The target is an SprT-like domain-containing protein from Alphaproteobacteria.

Target sequence: MISEKLIIFLTSWIIENTEFDKKLDPPKFFSLTQNEMSDKACYSSNNCKVKAYYIKNDGIYFIDELLPESKMCDQSIILHEMIHHYQKNSKRSFDLDQRTLWTLQERQAIYYQNLFLISQKRKNDNKGPENVLQCEGGSYLDLQYQYKNSTQ

Starting minibinder sequence: MLKYGIKVKSVIANLAKDKVRFSVVLESGDRVIIDNIDGKWKVKKAKLEWSKEDIKELAKAIQYYIRENPGLVEVKFN

In silico complex, binder last:
Amino acid sequence: MISEKLIIFLTSWIIENTEFDKKLDPPKFFSLTQNEMSDKACYSSNNCKVKAYYIKNDGIYFIDELLPESKMCDQSIILHEMIHHYQKNSKRSFDLDQRTLWTLQERQAIYYQNLFLISQKRKNDNKGPENVLQCEGGSYLDLQYQYKNSTQ
Amino acid sequence: MLKYGIKVKSVIANLAKDKVRFSVVLESGDRVIIDNIDGKWKVKKAKLEWSKEDIKELAKAIQYYIRENPGLVEVKFN
């Protein structure tokens, strides 16, 4: 469950630290079990590692094991998906294919996620994670620097 | 200049509200800054003049590079 206080906090951070449109309503949030997430995002794989997922004109789905109210890494995952809400509701148009656009938008979301983690670490006496790598031990796509060796 | 097989060595993408700026190094060593603004590609800085046809080929090469090397593309906040 994600409190209104947390949604307001994350929204304010996005408004202050990005150039996205400031007039968007917040997305809806839905908690799923891991099995439900596997069905929704991983084709029912028993090895699903998706923790959260955004659907335009629907909302953010996240596994019920996340504790975004108390764990900074989990909070940053929610922020990552909120960035997608702003990306997908932008009025801008690009002459880019869908796969290229998805790649750039994922890299942008990770960039802001890392910026968020750094900003929160500074406010917490330089304690806590400063990037996604420190949260997940290098499982994010921006660690998958091998061009042809991507595990996804 | 009509060039098929333009080969990209690196890409830095800067996603702004109304444009994406690509800072590109070609395998030739040439450096190009090219913007996508409202779906239109426009060279902003280059040593060589780029024709409309060559710009289309560059745009294809950039997108190919990004699709094939997603982990190597640096993305910046503007």

All structures and binding outcomes described here are computed predictions, not laboratory measurements.

## Design 1

Two binder swaps, D to G at position 18 and R to S at position 67, are predicted to strengthen binding. On the binder's helix, R67 forms a salt bridge with target D97 but lies near the positive target R99. Serine removes that likely repulsion and hydrogen-bonds to target T100, while its backbone bonds to R99. Loop position 18 only grazes the target in either form. Both swaps enter the working design, their separate effects unresolved.

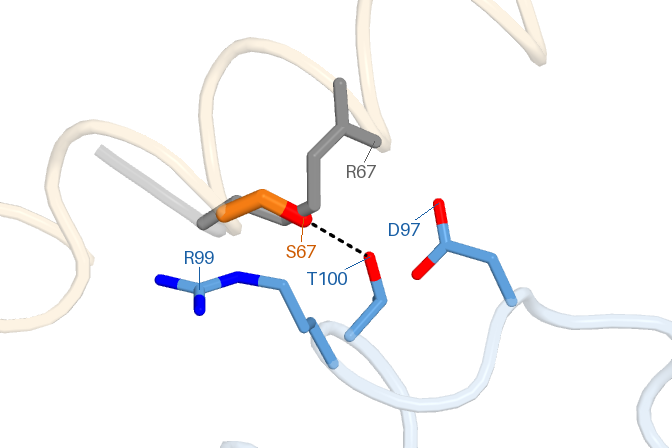
R to S at position 67, with the old side chain gray, the new one orange, and target D97, R99 and T100 blue. These views use one predicted model apiece and draw its polar contacts as dashes; the description keeps to bonds found in a majority of the models.

## Design 2

With D to K at position 38 and Q to S at position 63, predicted affinity is far lower. No reliable binding mode emerges. The helix residue Q63 rests against target L96, D97 and T100 and hydrogen-bonds to the D97 backbone, a reach serine probably lacks. Lysine in the binder loop could also repel target R92. Neither swap is kept.

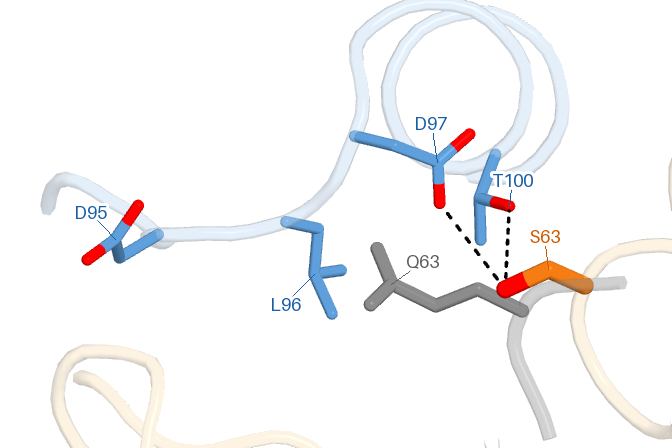
Q to S at position 63, beside target L96, D97 and T100.

## Design 3

Swapping A to E at position 16 and K to L at position 19 is predicted to weaken binding. On the binder's first strand, E16 puts a negative charge near target E19, a plausible source of repulsion. Binder position 19 only brushes target F94 with either side chain. The working design is unchanged.

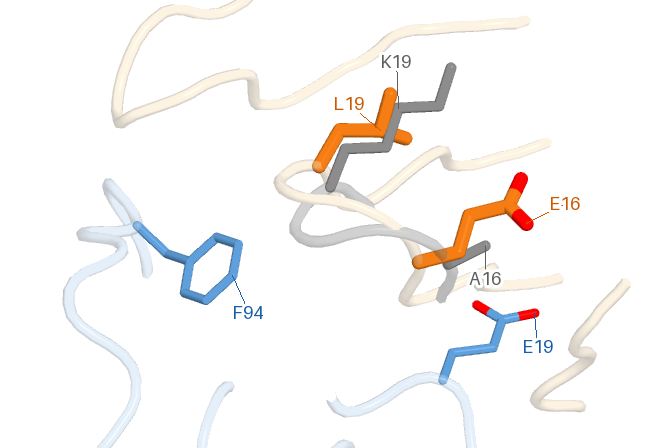
A to E at position 16 and K to L at position 19, near target E19 and F94.

## Design 4

The pairing of L to Y at position 15 with K to R at position 19 is predicted to destabilize the complex. Binder L15, on the first strand, lies against target L104 and Q108. Tyrosine instead meets target F94 and L104 and hydrogen-bonds to the L104 backbone, while binder position 19 stays peripheral. These contacts do not explain the decline, and both swaps are dropped.

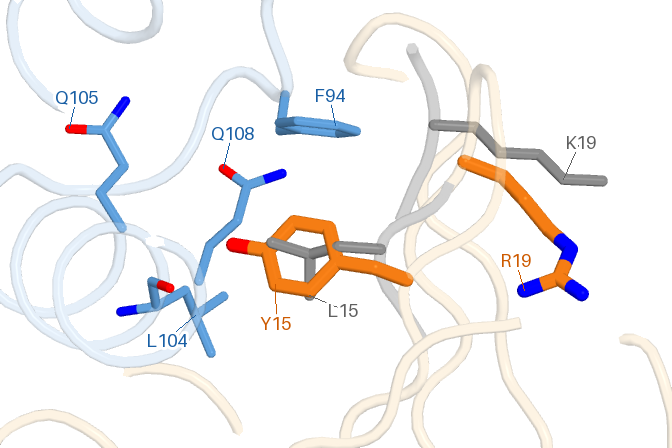
L to Y at position 15 and K to R at position 19, with target F94, L104 and Q108.

## Design 5

A single swap, I to Q at position 66, is predicted to weaken binding greatly. Isoleucine on the binder's helix sits against target T100 and T103, whereas the variant cannot be placed with confidence. A polar amide is probably a poor substitute for branched hydrocarbon against the threonine methyl groups. I66 stays.

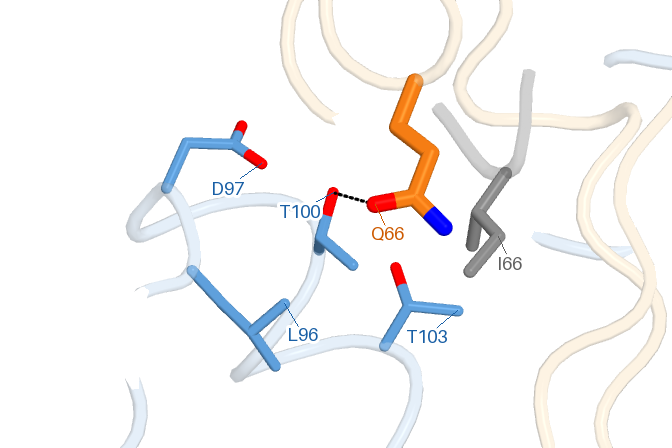
I to Q at position 66, beside target T100 and T103.

## Design 6

Predicted affinity is lower with A to F at position 16 and Q to I at position 63. Isoleucine has no amide, and position 63 loses its hydrogen bonds to target D97 and T100 along with its close packing. Binder F16 only skims target E19 and F94, apparently offering little in return. Both swaps are discarded.

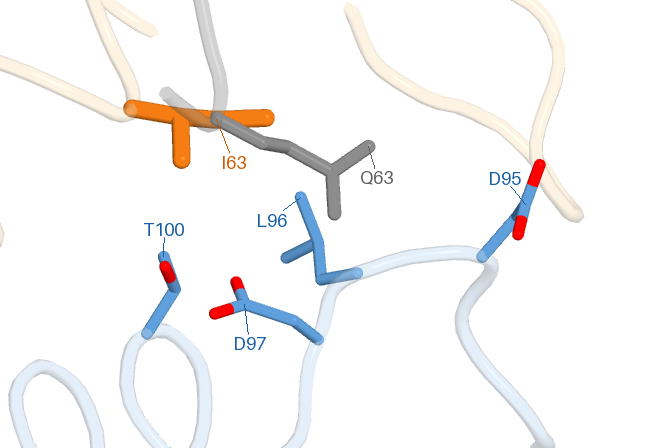
Q to I at position 63, near target L96, D97 and T100.

## Design 7

Together, I to T at position 66 and V to E at position 75 are predicted to destabilize the complex severely. No dependable bound structure results. Threonine offers target T100 and T103 less nonpolar surface. On the binder's fifth strand, glutamate might pair with target R107, but it puts a charge where valine makes a packing contact. Either swap could be responsible, and neither is retained.

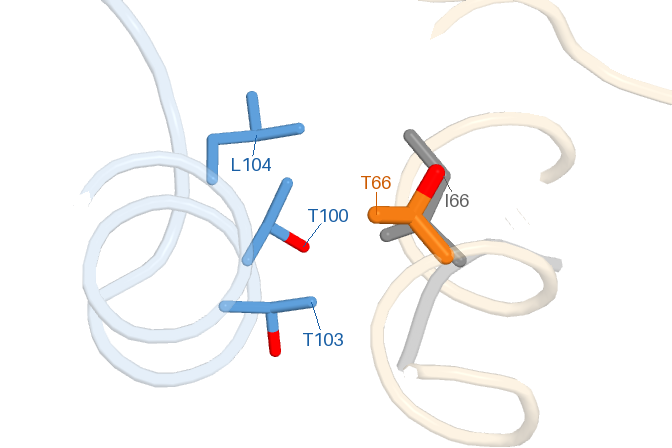
I to T at position 66, with target T100, T103 and L104.

## Design 8

With V to I at position 20, predicted affinity is far higher. This residue on the binder's second strand lies against target F94 both before and after the swap. The added methylene probably fills the space beside the aromatic ring more completely, although no new contact accounts for the size of the gain. I20 joins the working design.

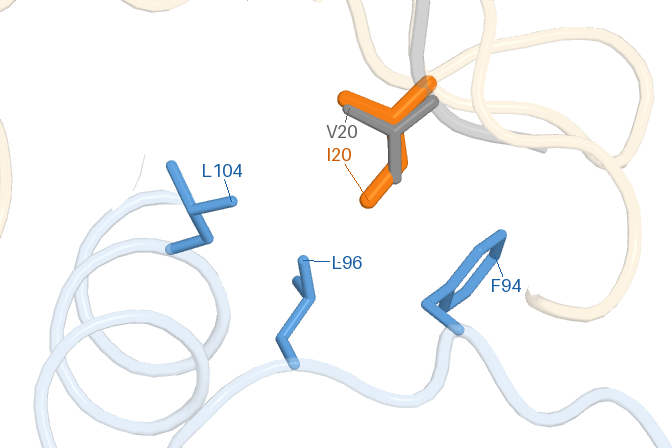
V to I at position 20, beside target F94, L96 and L104.

## Design 9

Combining G to D at position 18 with S to H at position 67 is predicted to weaken binding. In the working design, the G18 backbone hydrogen-bonds to target R92. Aspartate loses that bond, perhaps by restricting the loop. Histidine retains serine's current bonds to target D97 and T100 and adds packing, but nearby binder Q63 loses some contact with both residues. The pair is set aside.

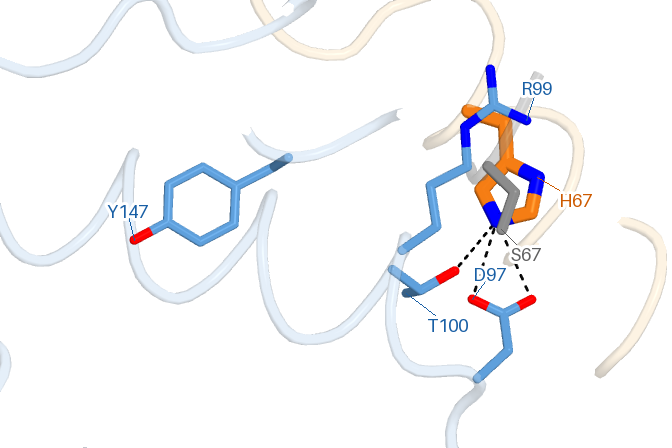
S to H at position 67, near target D97, R99 and T100.

## Design 10

Swapping K to R at position 19 and N to S at position 36 leaves predicted affinity about the same. On the binder's third strand, N36 leans on target F94 and hydrogen-bonds to its backbone. Serine gives up both contacts, possibly offset by new bonds from the adjacent binder loop to target S93. Binder R19 remains marginal. The working design stands.

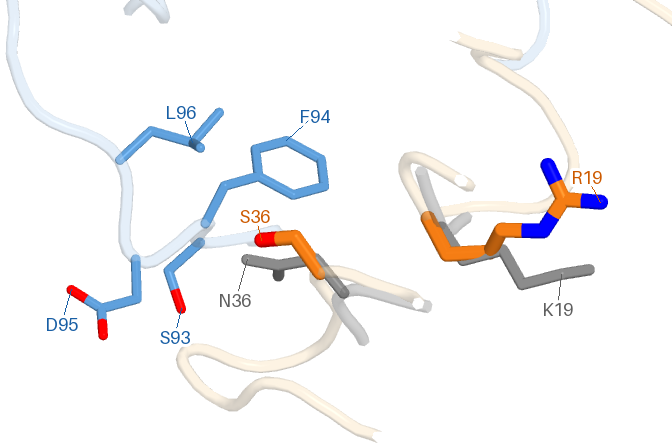
N to S at position 36 and K to R at position 19, with target S93, F94, D95 and L96.

## Design 11

The swaps G to D at position 71 and V to F at position 75 are predicted to stabilize the complex. In a binder loop, D71 forms a salt bridge with target R107, where glycine made little contact. F75 extends valine's packing on R107 to target T103 and L104, although binder F22 loses its contact with L104. Charge pairing and broader nonpolar coverage may both contribute, and both swaps are carried forward.

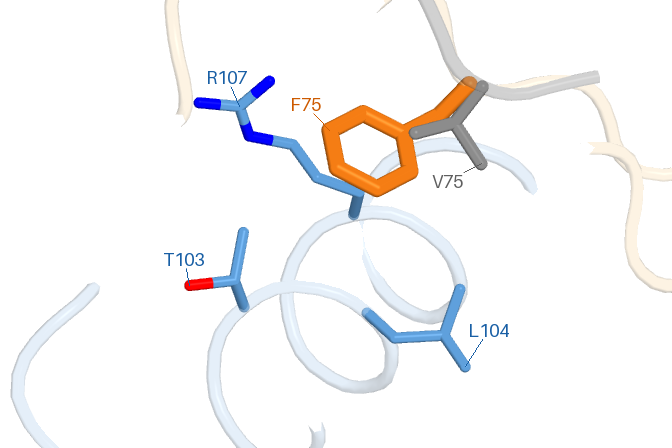
V to F at position 75, beside target T103, L104 and R107.

## Design 12

Predicted affinity is much lower after F to V at position 77. Near the binder's C terminus, F77 spans target L104, R107, Q108 and Y111. Valine keeps Y111 and meets target E19 and Y112, but loses the rest. A small branched side chain seems unable to cover this helical surface as the ring does. F77 remains.

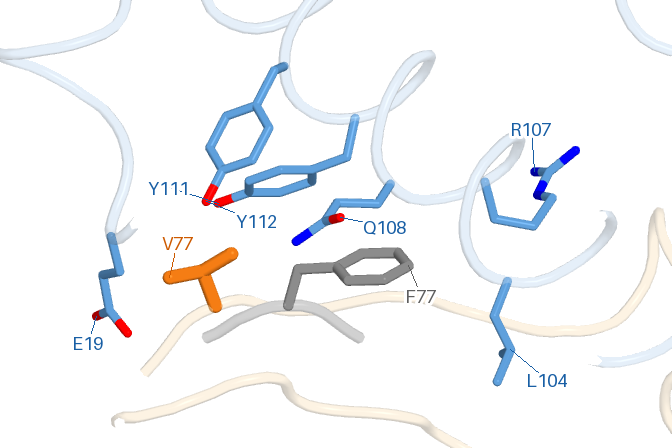
F to V at position 77, with target L104, R107, Q108 and Y111.

## Design 13

Introducing S to N at position 67 and F to V at position 75 is predicted to weaken binding. Valine keeps target R107 but surrenders the ring's contacts with T103 and L104. Asparagine adds hydrogen bonds to target D97 and T100, while binder Q63 loses packing against D97. The lost packing may outweigh the new bonds. Neither swap is adopted.

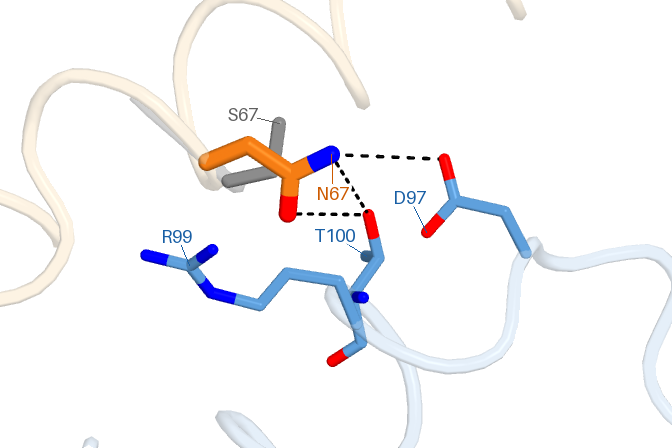
S to N at position 67, near target D97, R99 and T100.

## Design 14

With N to W at position 36 and Q to K at position 63, the complex is predicted to be strongly destabilized. The binder shifts, with W36 meeting target D95 and L96 in place of F94, and the neighbouring binder loop losing its links to target R92 and S93. K63 makes none of glutamine's hydrogen bonds and no salt bridge to target D97. Added bulk and lost bonding could both matter, and the pair is rejected.

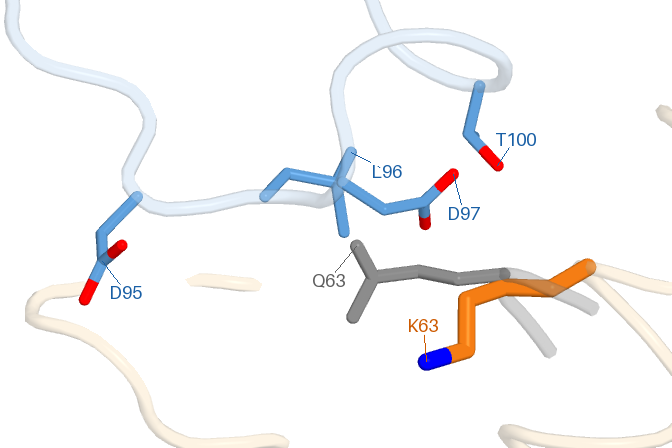
Q to K at position 63, beside target L96, D97 and T100.

## Design 15

For G to H at position 18 plus F to W at position 75, predicted affinity is lower. Histidine gains packing and a hydrogen bond with target R92. Tryptophan keeps target L104 and R107 but loses T103, and binder F77 comes away from L104. The larger ring may fit less well, or the loop may favor glycine. The working design keeps G18 and F75.

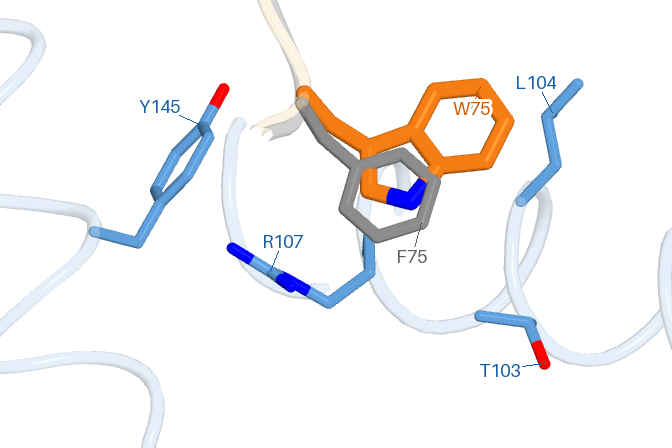
F to W at position 75, with the old binder overlaid on the new pose near target T103, L104 and R107.

## Design 16

Swapping Q to R at position 63 and I to D at position 66 is predicted to weaken binding sharply. The binder's placement becomes uncertain. Aspartate would put a charge where isoleucine rests on target T100 and T103, and arginine may not reproduce glutamine's bond to the target D97 backbone. Both swaps are left out.

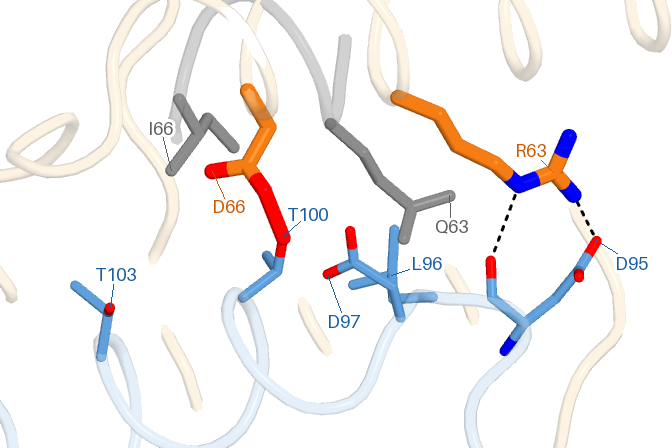
Q to R at position 63 and I to D at position 66, with target D97, T100 and T103.

## Design 17

Predicted affinity is far lower with A to L at position 16 and S to F at position 67. Binder L16 finds no consistent partner. F67 still lies against target R99, but the backbone hydrogen bond to that arginine disappears, as does the salt bridge from binder E68. A bulky ring may disturb this polar patch, though its effect is not isolated. Neither swap carries over.

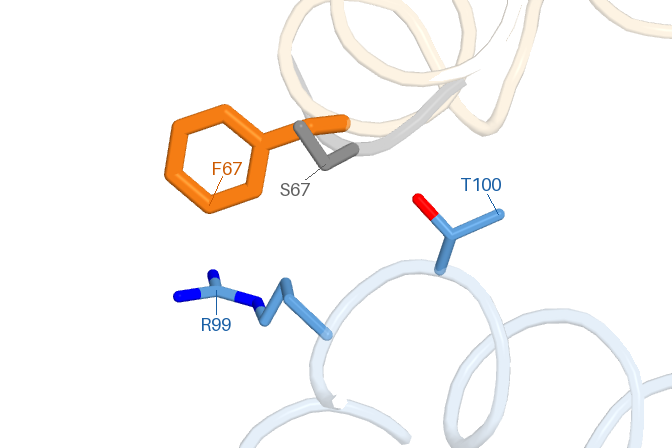
S to F at position 67, beside target R99 and T100.

## Design 18

The combination of L to S at position 15 and N to R at position 36 is predicted to destabilize the complex greatly. No credible docked arrangement is found. Both original residues touch target F94, and L15 also covers target L104. Serine probably leaves this hydrophobic patch underfilled, while arginine brings a long, charged side chain to its edge. L15 and N36 are retained.

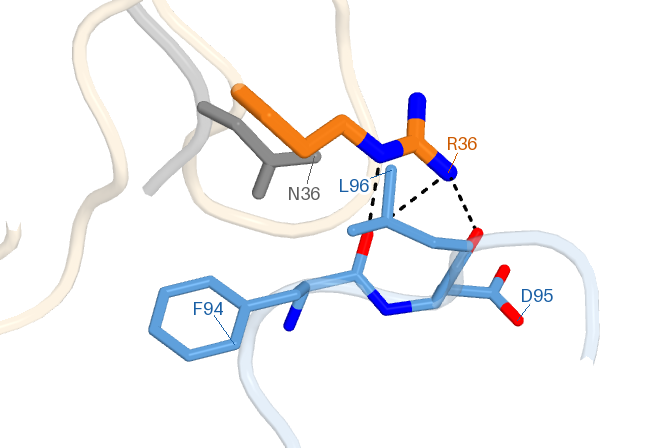
N to R at position 36, near target F94, D95 and L96.

## Design 19

On its own, I to V at position 20 is predicted to weaken binding. Both side chains reach target F94 and L104, but with valine, binder F77 loses its contact with L104. This agrees with design 8 and suggests that isoleucine fills the site more snugly. I20 stays in place.

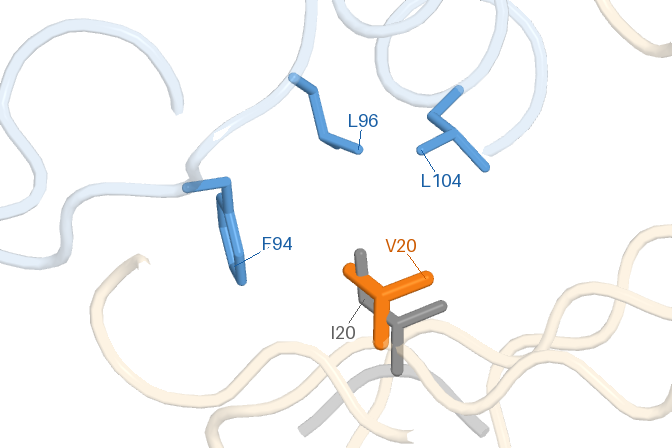
I to V at position 20, with target F94, L96 and L104.

## What the predictions favor

Design 11 is the best overall, with far higher predicted affinity than the start and a confidently modelled interface. It differs from the start by carrying G18, I20, S67, D71 and F75.

Final sequence: MLKYGIKVKSVIANLAKGKIRFSVVLESGDRVIIDNIDGKWKVKKAKLEWSKEDIKELAKAIQYYISENPDLVEFKFN

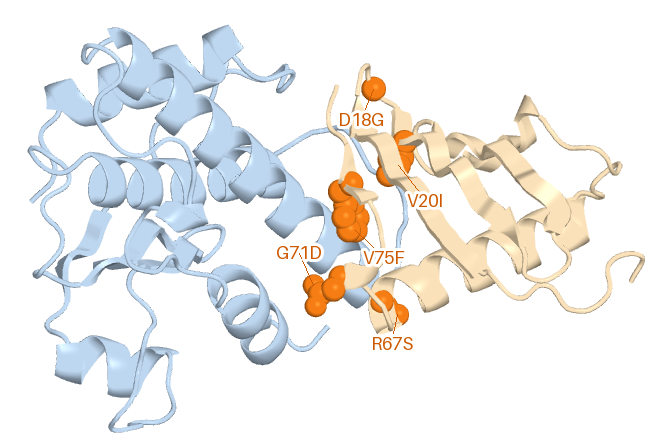
The final complex, with the target pale blue, the binder pale orange and side chains that differ from the start as orange spheres.

The predictions favor closely fitted hydrophobic side chains: binder L15 and I20 against target F94 and L104, binder I66 against target T100 and T103, and binder F75 and F77 along the target helix from T103 to Y111. Single swaps support I20, I66 and F77, while the other preferences rest on paired swaps. Binder W41 covers target L96 but is never varied.

Around this core, the favored polar residues are glutamine at 63 to bond with the target D97 backbone, a small serine at 67 beside target R99, and acidic residues at 38, 68 and 71 facing target R92, R99 and R107, respectively. The best designs also keep glycine in the loop at 18.

The predictions argue against smaller side chains at binder positions 20 and 77 and polar ones at 66. More tentatively, they disfavor replacing L15, Q63 or F75, adding bulk at 16 or 67, and placing like charges near target E19 or R99.